The target is a protein from Actinomycetes annotated as polyketide cyclase / dehydrase and lipid transport, or possibly one domain of it.

Target sequence: MATVRVETVVDRSADEVWDAVADVGAVHRRLLPGRVADARIDGDTRILTMPDGWRIGELILAVDHDLRRMAYTVVDGQRLPLTYHHAAFEVVPEGNRCRLVWVTDVLPHDQAPAVRARVERGIVEMRQALEAGGGTVAPR

Starting minibinder sequence: DILAEGRALVRELKALPPTARKEELIAEFRERERRYLEFKRAAGGMGEEERRDEYPILHQQLEISAFRLRNQIRRQRAAAAHGHSHSHSHSHS

Folding the sequences together gives this model.
């Protein structure tokens, strides 16, 4: 099993960031607005549509509000040749800020560099989206 | 034990009204169960790294199947509860 762990400090409270992560049907608006064109929930499955029209099906395994942890697995439309995939987000409070942690477990092992590159870019985009949305939303 | 969990979910789902989706999910579990049991039987002849990598793949496939069985049970029970709230399907026993 190859494990890829990436994390970033987000200049927002843990509650704000967790609210966005837990809102799984809004990933295309709140976390990855440039990477994901649309997201739809069908029961426990999240269907992502990429900007090029490609679709990815993800099974949402857990949304744990006590742990601030969300876990999922790609069950359809995986673009990398993975034979195992499991991922989780966790939001860890750090004073008035928080740490967003993204852990991805994959097989085969030789796919770990490609997964790392993808999630490293993704977590930076998520931080930018989270920090942009919270400070300027509604005027009076 | 994921096999025991999945077998219990299959029994529970079989007790609910028939649907095409129910049959699909039961067949999915039985196929994944067969592959897992076959792997376990053959594991004594495998290298350590091969066993280490193949087990998580097969176990995850069972976990996904069990999760889908559970979701289908939840969905069918929600439909039955809605029907009982309308008080028209109480005498099928």
């Amino acid at each position: 099993m190859a494990t890829v762990r990436v994390e970033t400090v987000v200049d927002r409270s843990a509650d704000e960031v967790w609210d966005a992560v837990a809102d799984v049907g809004a990933v295309h608006r709140r976390l990855l607005p440039g990477r994901v064109a649309d997201a739809r929930i069908d029961g426990d499955t999240r269907i992502l549509t990429m900007p090029d029209g490609w679709r990815i099906g993800e099974l949402i395994l857990a949304v744990d509000h006590d742990l601030r942890r969300m876990a999922y697995t790609v069950v359809d439309g995986q673009r990398l040749p993975l034979t195992y995939h499991h991922a989780a987000f966790e939001v860890v409070p750090e004073g008035n800020r928080c740490r967003l942690v993204w852990v991805t477990d994959v097989l085969p092992h030789d796919q770990a560099p490609a997964v790392r590159a993808r999630v490293e870019r993704g977590i930076v985009e998520m931080r930018q989206a989270l920090e942009a949305g919270g400070g300027t939303v509604a005027p009076r | 034990d994921i096999l025991a969990e999945g077998r219990a979910l299959v029994r529970e789902l079989k007790a609910l009204p028939p649907t095409a989706r129910k049959e699909e999910l039961i067949a999915e579990f039985r196929e994944r169960e067969r592959r897992y049991l076959e792997f376990k039987r053959a594991a004594g002849g495998m290298g350590e790294e091969e066993r280490r990598d193949e087990y998580p793949i097969l176990h995850q496939q069972l976990e996904i199947s069990a999760f889908r069985l559970r979701n289908q049970i939840r969905r069918q029970r929600a439909a039955a509860a809605h029907g009982h709230s309308h008080s028209h399907s109480h005498s099928h026993s």

All structures and effects on binding described here are predicted by computation, and none has been measured.

The first step makes the change Gln60Phe in helix 3 of the binder, and predicted binding is reduced. In the starting design, Gln60 lies against the target's Tyr84 and forms a hydrogen bond to the backbone of the neighbouring His85. A phenylalanine side chain cannot form that bond, which may explain the loss, although the variant cannot be placed on the target reliably. The starting design remains the incumbent, the best design so far.

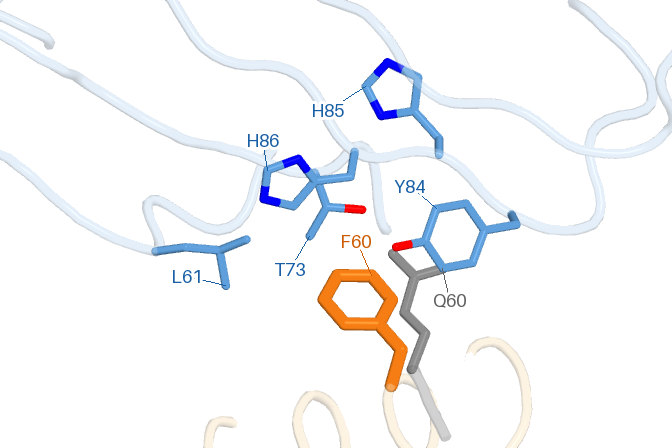
Gln60Phe beside target Leu61, Thr73, Tyr84, His85 and His86, with the old side chain in gray, the new one in orange and target residues in blue. Throughout, dashed lines are the polar contacts of just the one model drawn; the text counts only contacts that most of the models share.

Gln60Arg, at the same position, comes out far behind in the prediction. Again no trustworthy arrangement of the complex emerges. Arginine can donate hydrogen bonds, but its length and positive charge may be hard to accommodate where glutamine meets the target's backbone. The change is discarded.

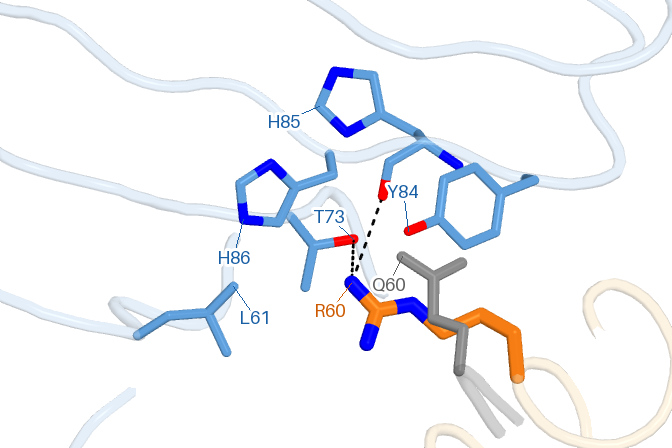
Gln60Arg with target Leu61, Thr73, Tyr84, His85 and His86.

With Glu28Gln, in binder helix 2, predicted affinity increases. The change removes a negative charge while preserving the size of the side chain. Neither residue has a lasting contact with the target, so the contacts do not explain the gain. This variant becomes the incumbent.

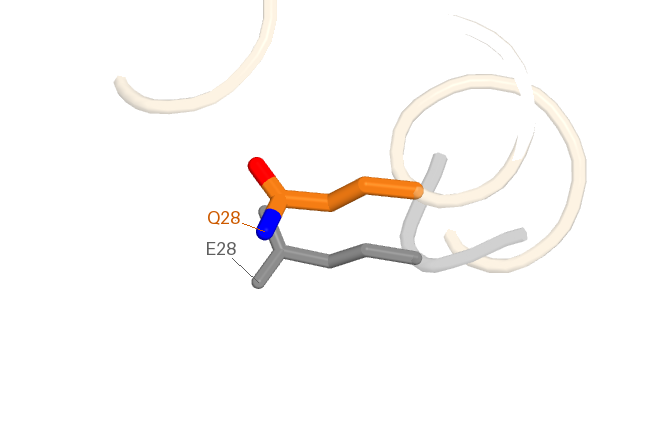
Glu28Gln, with no target residue near enough to be drawn.

Glu54Gln makes the same substitution in helix 3, and predicted affinity decreases. Position 54 has no persistent partner on the target in either form, but contacts disappear elsewhere: binder Asp53 leaves target Leu107, and binder Ile64 leaves target Thr73. The effect may therefore be indirect, acting through the way the helix sits. The incumbent keeps Glu54.

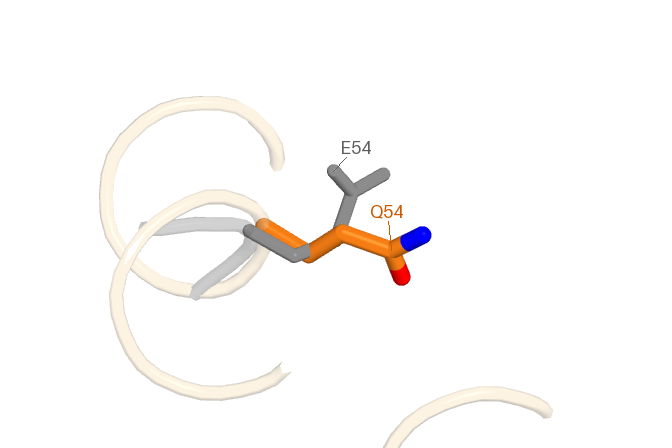
Glu54Gln, with the old binder superimposed on the new pose and no target residue close enough to show.

The next step, Gln60His, comes out behind the incumbent in the prediction. Histidine preserves glutamine's contact with target Tyr84 and its hydrogen bond to the backbone of target His85, and it also touches and hydrogen bonds to target Thr73. These apparently favorable contacts do not account for the result, and the change is not adopted at this step.

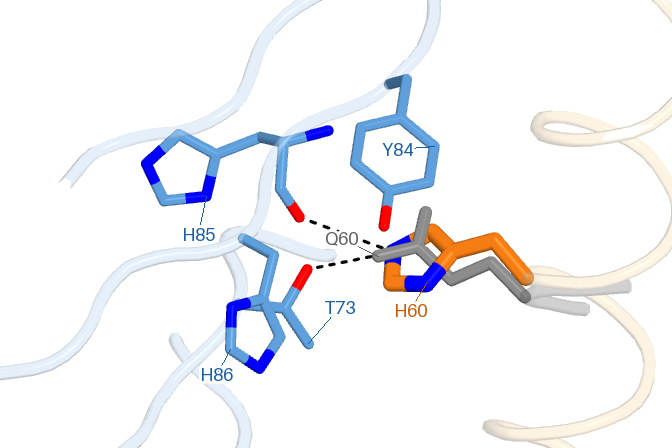
Gln60His among target Thr73, Tyr84, His85 and His86.

Lys22Gln/Glu23Arg/Pro56Ala improves predicted binding. Binder positions 22 and 23, in helix 2, do not engage the target consistently before or after. In helix 3, Pro56 rests on the target's Met1 and Tyr84, whereas Ala56 touches only Tyr84. Proline lacks the backbone amide hydrogen used in helical hydrogen bonds, while alanine strongly favors a helix, so a more regular helix 3 is one plausible reason. The step cannot separate the three changes, and all pass into the new incumbent.

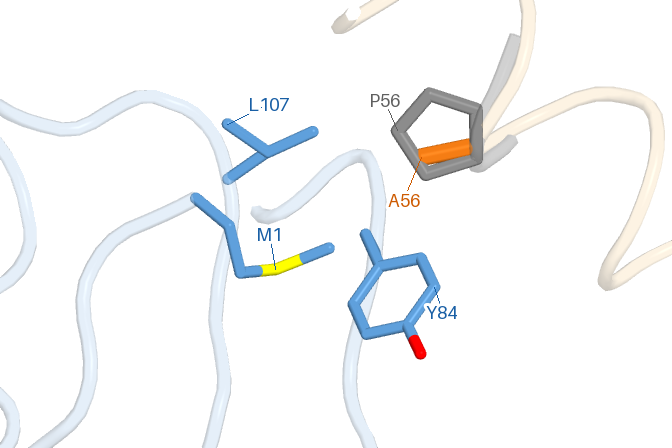
Pro56Ala with target Met1, Tyr84 and Leu107.

After Gln72Glu, predicted binding is essentially unchanged. The change adds a negative charge at a helix 3 position where neither side chain holds a contact with the target, which is consistent with the lack of effect. The incumbent stands.

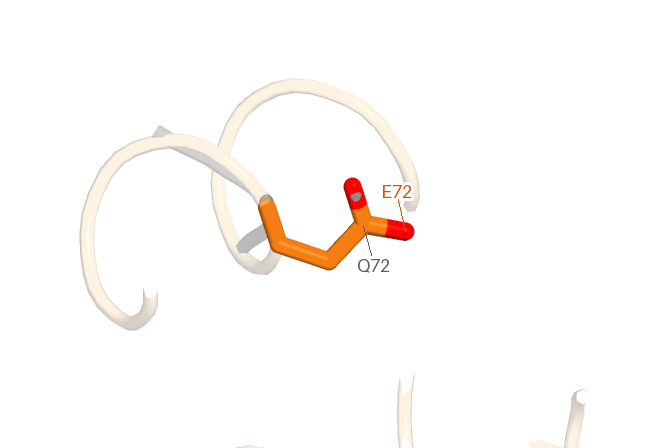
Gln72Glu, with no target residue within drawing distance.

Gln60His is now tried on the incumbent that carries Lys22Gln/Glu23Arg/Pro56Ala, and it comes out ahead in the prediction. As before, histidine retains the contacts with target Tyr84 and the His85 backbone and adds packing and a hydrogen bond at target Thr73. This time it also lies against target His86, while binder Ala56 loses its contact with target Tyr84. The imidazole ring offers two nitrogens for hydrogen bonding and a flat face for packing, and the intervening changes may let it settle better into this site. The same substitution can thus have opposite predicted effects in closely related binders. His60 is carried forward.

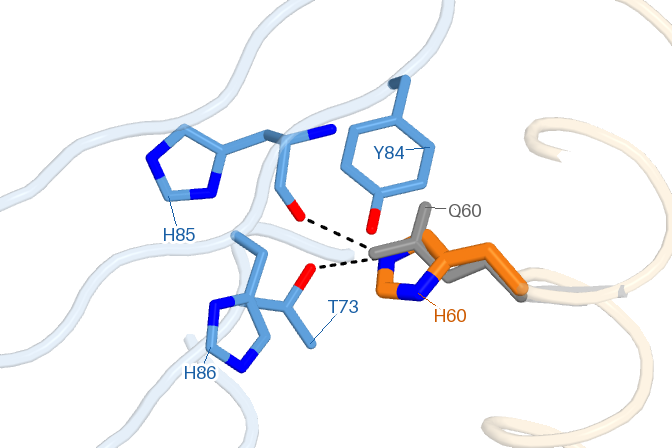
Gln60His surrounded by target Thr73, Tyr84, His85 and His86.

His60Trp/Phe67Lys/Arg75Ser causes a large decrease in predicted affinity. In the incumbent, His60 links the target's Thr73 and His85, Phe67 covers the target's Asp44, Leu59 and Leu61, and Arg75 grazes the target loop at Gly43 and Asp44. The placement of the variant is too uncertain for new contacts to be described. Tryptophan may be too bulky for the histidine site, and a charged lysine may be a poor partner for two leucines, but no single change can be blamed. None is kept.

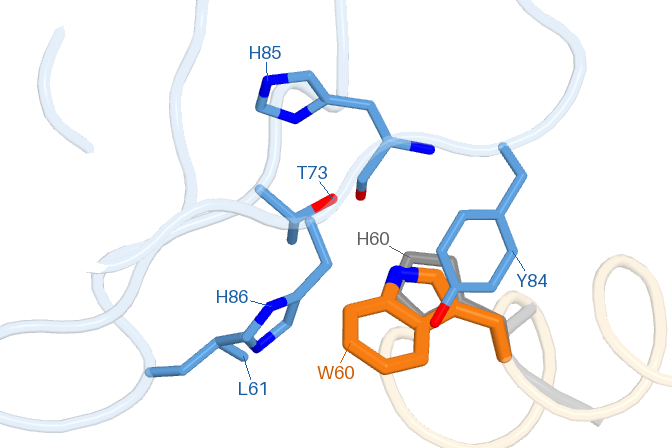
His60Trp, with the variant superimposed on the earlier design's pose beside target Leu61, Thr73, Tyr84, His85 and His86.

With Ile57Phe/Asn71Leu/Arg75Lys, all in helix 3, predicted binding is reduced. Ile57 touches the target's Thr83 and Leu107, but phenylalanine retains only Thr83. Leucine gives up the packing and hydrogen bond that Asn71 makes with target Asp44, and Lys75 loses arginine's faint contact with the same loop.

The binder also shifts, bringing its Asp53, Ala56 and Phe67 against target Met1, Tyr84 and Thr45, respectively. Meanwhile binder His60 loses its bond to the target's His85 backbone and its contact with His86, and binder Ile64 parts from target Leu59. The new contacts apparently fail to compensate for those lost, and the incumbent is retained.

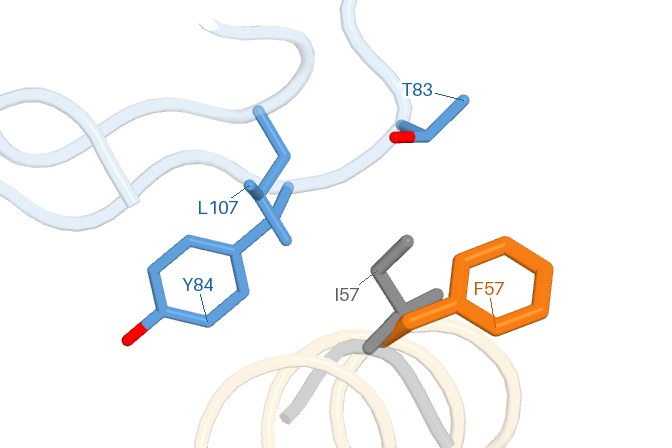
Ile57Phe with target Thr83, Tyr84 and Leu107.

Glu54Gln/Phe67Val/Leu69Phe comes out ahead in the prediction. Of these helix 3 positions, only 67 is in sustained contact with the target. Valine keeps the hydrophobic contacts with target Leu59 and Leu61 but, unlike phenylalanine, does not lie against target Asp44. That aspartate now forms salt bridges with binder Arg21 and Arg68, and Arg68 also hydrogen bonds to target Thr45. The smaller side chain may open a path for the arginines, although no variant tests Phe67Val alone. All three changes enter the incumbent, including Glu54Gln, which reduces predicted binding when made by itself in an earlier design.

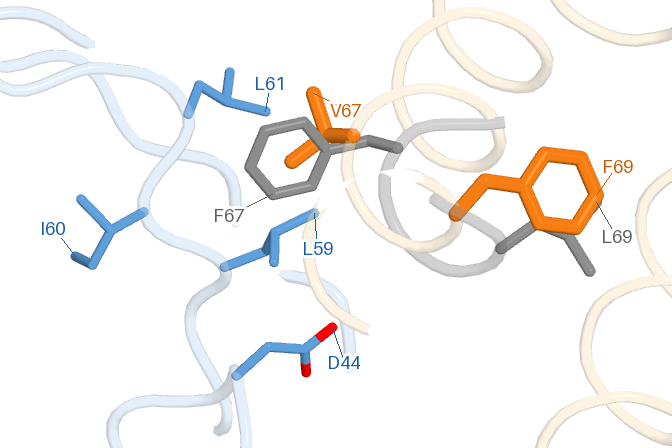
Phe67Val and Leu69Phe with target Asp44, Leu59, Ile60 and Leu61.

Under Arg21Lys/Ile57Phe/Ile64Thr, predicted affinity decreases sharply. Lys21, in helix 2, keeps the positive charge but not arginine's salt bridge with target Asp44. Phe57 again touches target Thr83 and loses Leu107. Ile64 spans the target's Leu59, Thr73 and Val75, whereas the smaller, more polar threonine reaches only Leu59. Each change removes an interaction, so the cost may be shared among them. The variant is set aside.

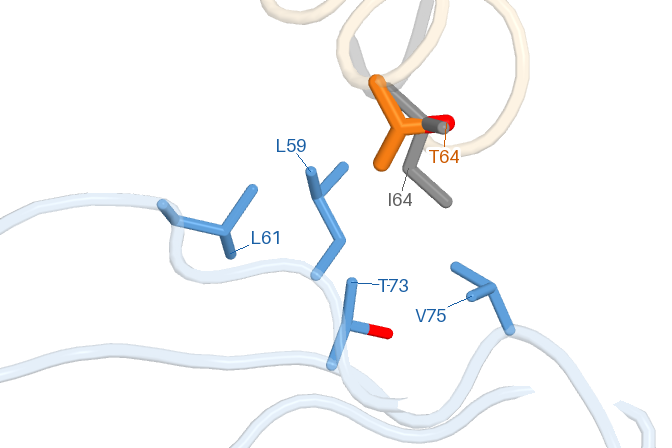
Ile64Thr with target Leu59, Leu61, Thr73 and Val75.

Ala56Val leaves predicted binding about the same. Valine maintains the contact with target Tyr84 and extends to target Leu107. The extra hydrophobic contact may be worth little, or may be offset by valine's weaker preference for a helix. Ala56 stays in the incumbent.

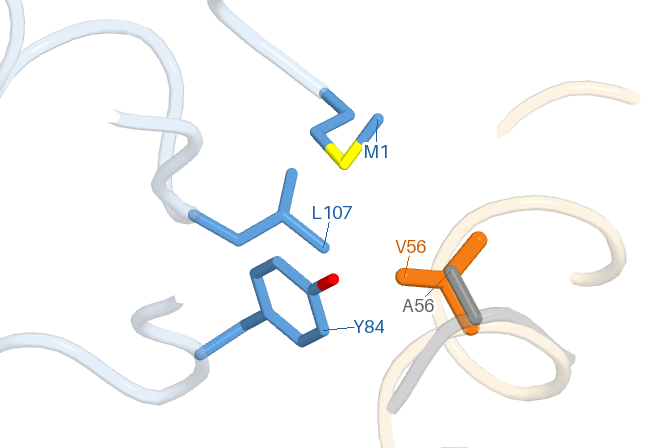
Ala56Val beside target Met1, Tyr84 and Leu107.

His60Asn falls behind in the prediction. Asparagine still touches target Tyr84, but it loses histidine's hydrogen bonds to target Thr73 and the His85 backbone, along with the packing against Thr73 and His86. Further along the helix, binder Arg68 loses its hydrogen bond to target Thr45. Although polar, asparagine is probably too short to span the site as histidine does, and the incumbent keeps His60.

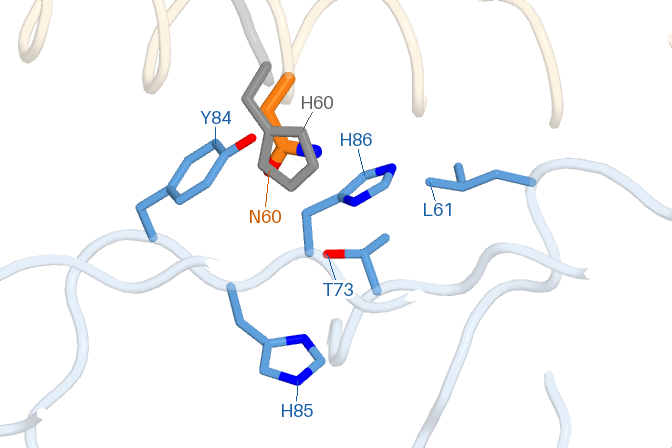
His60Asn with target Leu61, Thr73, Tyr84, His85 and His86.

Arg35Ala/Tyr36Phe/Glu49Arg comes out roughly level with the incumbent in the prediction. Binder positions 35 and 36, in helix 2, have no stable contact with the target in either design. In helix 3, Glu49 only brushes target His109, and arginine loses that contact. So marginal an interaction seems to tolerate even a reversal of charge. The changes are not carried forward.

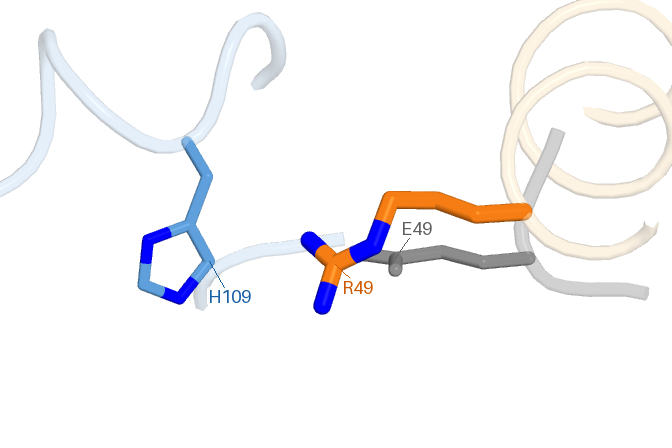
Glu49Arg near target His109.

With Ala42Arg/His60Asn/Phe69Tyr, predicted binding is greatly reduced. Binder positions 42, in helix 2, and 69, in helix 3, form no lasting target contact before or after. Asn60 touches target Tyr84 and here retains the hydrogen bond to target Thr73, but it does not reach the target's His85 backbone or His86. Binder Arg21 and Arg68 both lose their salt bridges with target Asp44, and Arg68 loses its bond to target Thr45. A new salt bridge between binder Arg75 and target Asp42 appears insufficient to replace them. Given its effect alone, His60Asn probably contributes, but the larger loss cannot be assigned to one change. The incumbent is unaltered.

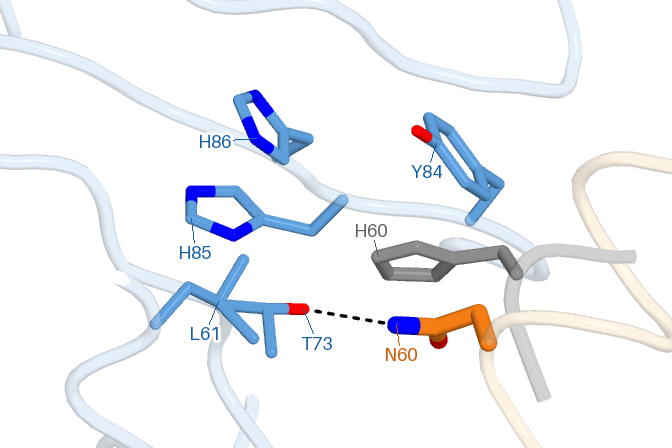
His60Asn in the combined variant, with target Leu61, Thr73, Tyr84, His85 and His86.

The best design overall therefore carries Lys22Gln/Glu23Arg/Glu28Gln/Glu54Gln/Pro56Ala/Gln60His/Phe67Val/Leu69Phe. It comes out far ahead of the starting design in the prediction, and its interface is modelled with confidence.

Final sequence: DILAEGRALVRELKALPPTARQRELIAQFRERERRYLEFKRAAGGMGEEERRDQYAILHHQLEISAVRFRNQIRRQRAAAAHGHSHSHSHSHS

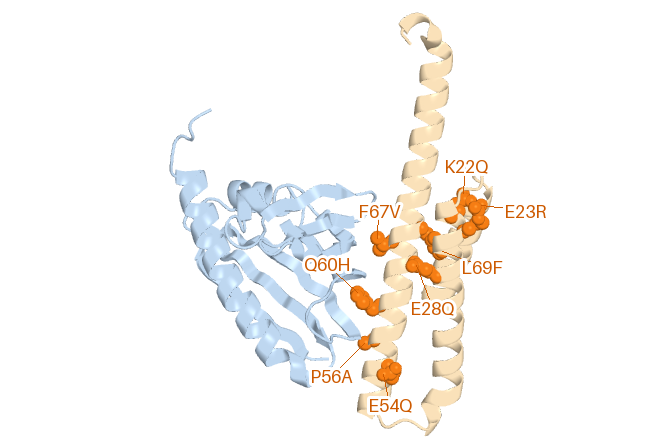
The whole final complex, with the target in pale blue, the binder in pale orange and the side chains that differ from the start as orange spheres.

For this target, the predictions favor a binder that lays one helix across the strands, with a polar residue of suitable reach at position 60. Histidine serves best there once the surrounding sequence suits it, hydrogen bonding to the target's Thr73 and His85 backbone and resting against its Tyr84 and His86. Glutamine is a workable alternative. On either side, the favored binder residues are aliphatic: Ile57 on target Thr83 and Leu107, Ile64 on target Leu59, Thr73 and Val75, and Val67 on target Leu59 and Leu61. Alanine and valine do about equally well at binder position 56, beside target Tyr84.

Polar contacts close both ends of the modelled interface. At one end, binder Asp53 hydrogen bonds to the backbone of target Met1. At the other, binder Arg21 and Arg68 pair with target Asp44, binder Asn71 lies against it, and Arg68 also bonds to target Thr45.

The predictions disfavor phenylalanine, arginine and asparagine at binder position 60. With less certainty, since these changes appear only in combinations, they also argue against tryptophan at 60, phenylalanine at 57, threonine at 64, lysine at 21 or 67, and leucine at 71. Overall, they favor moderately sized hydrophobic side chains over the target's strands, a hydrogen bond to its backbone at His85, and arginines with clear access to its Asp44.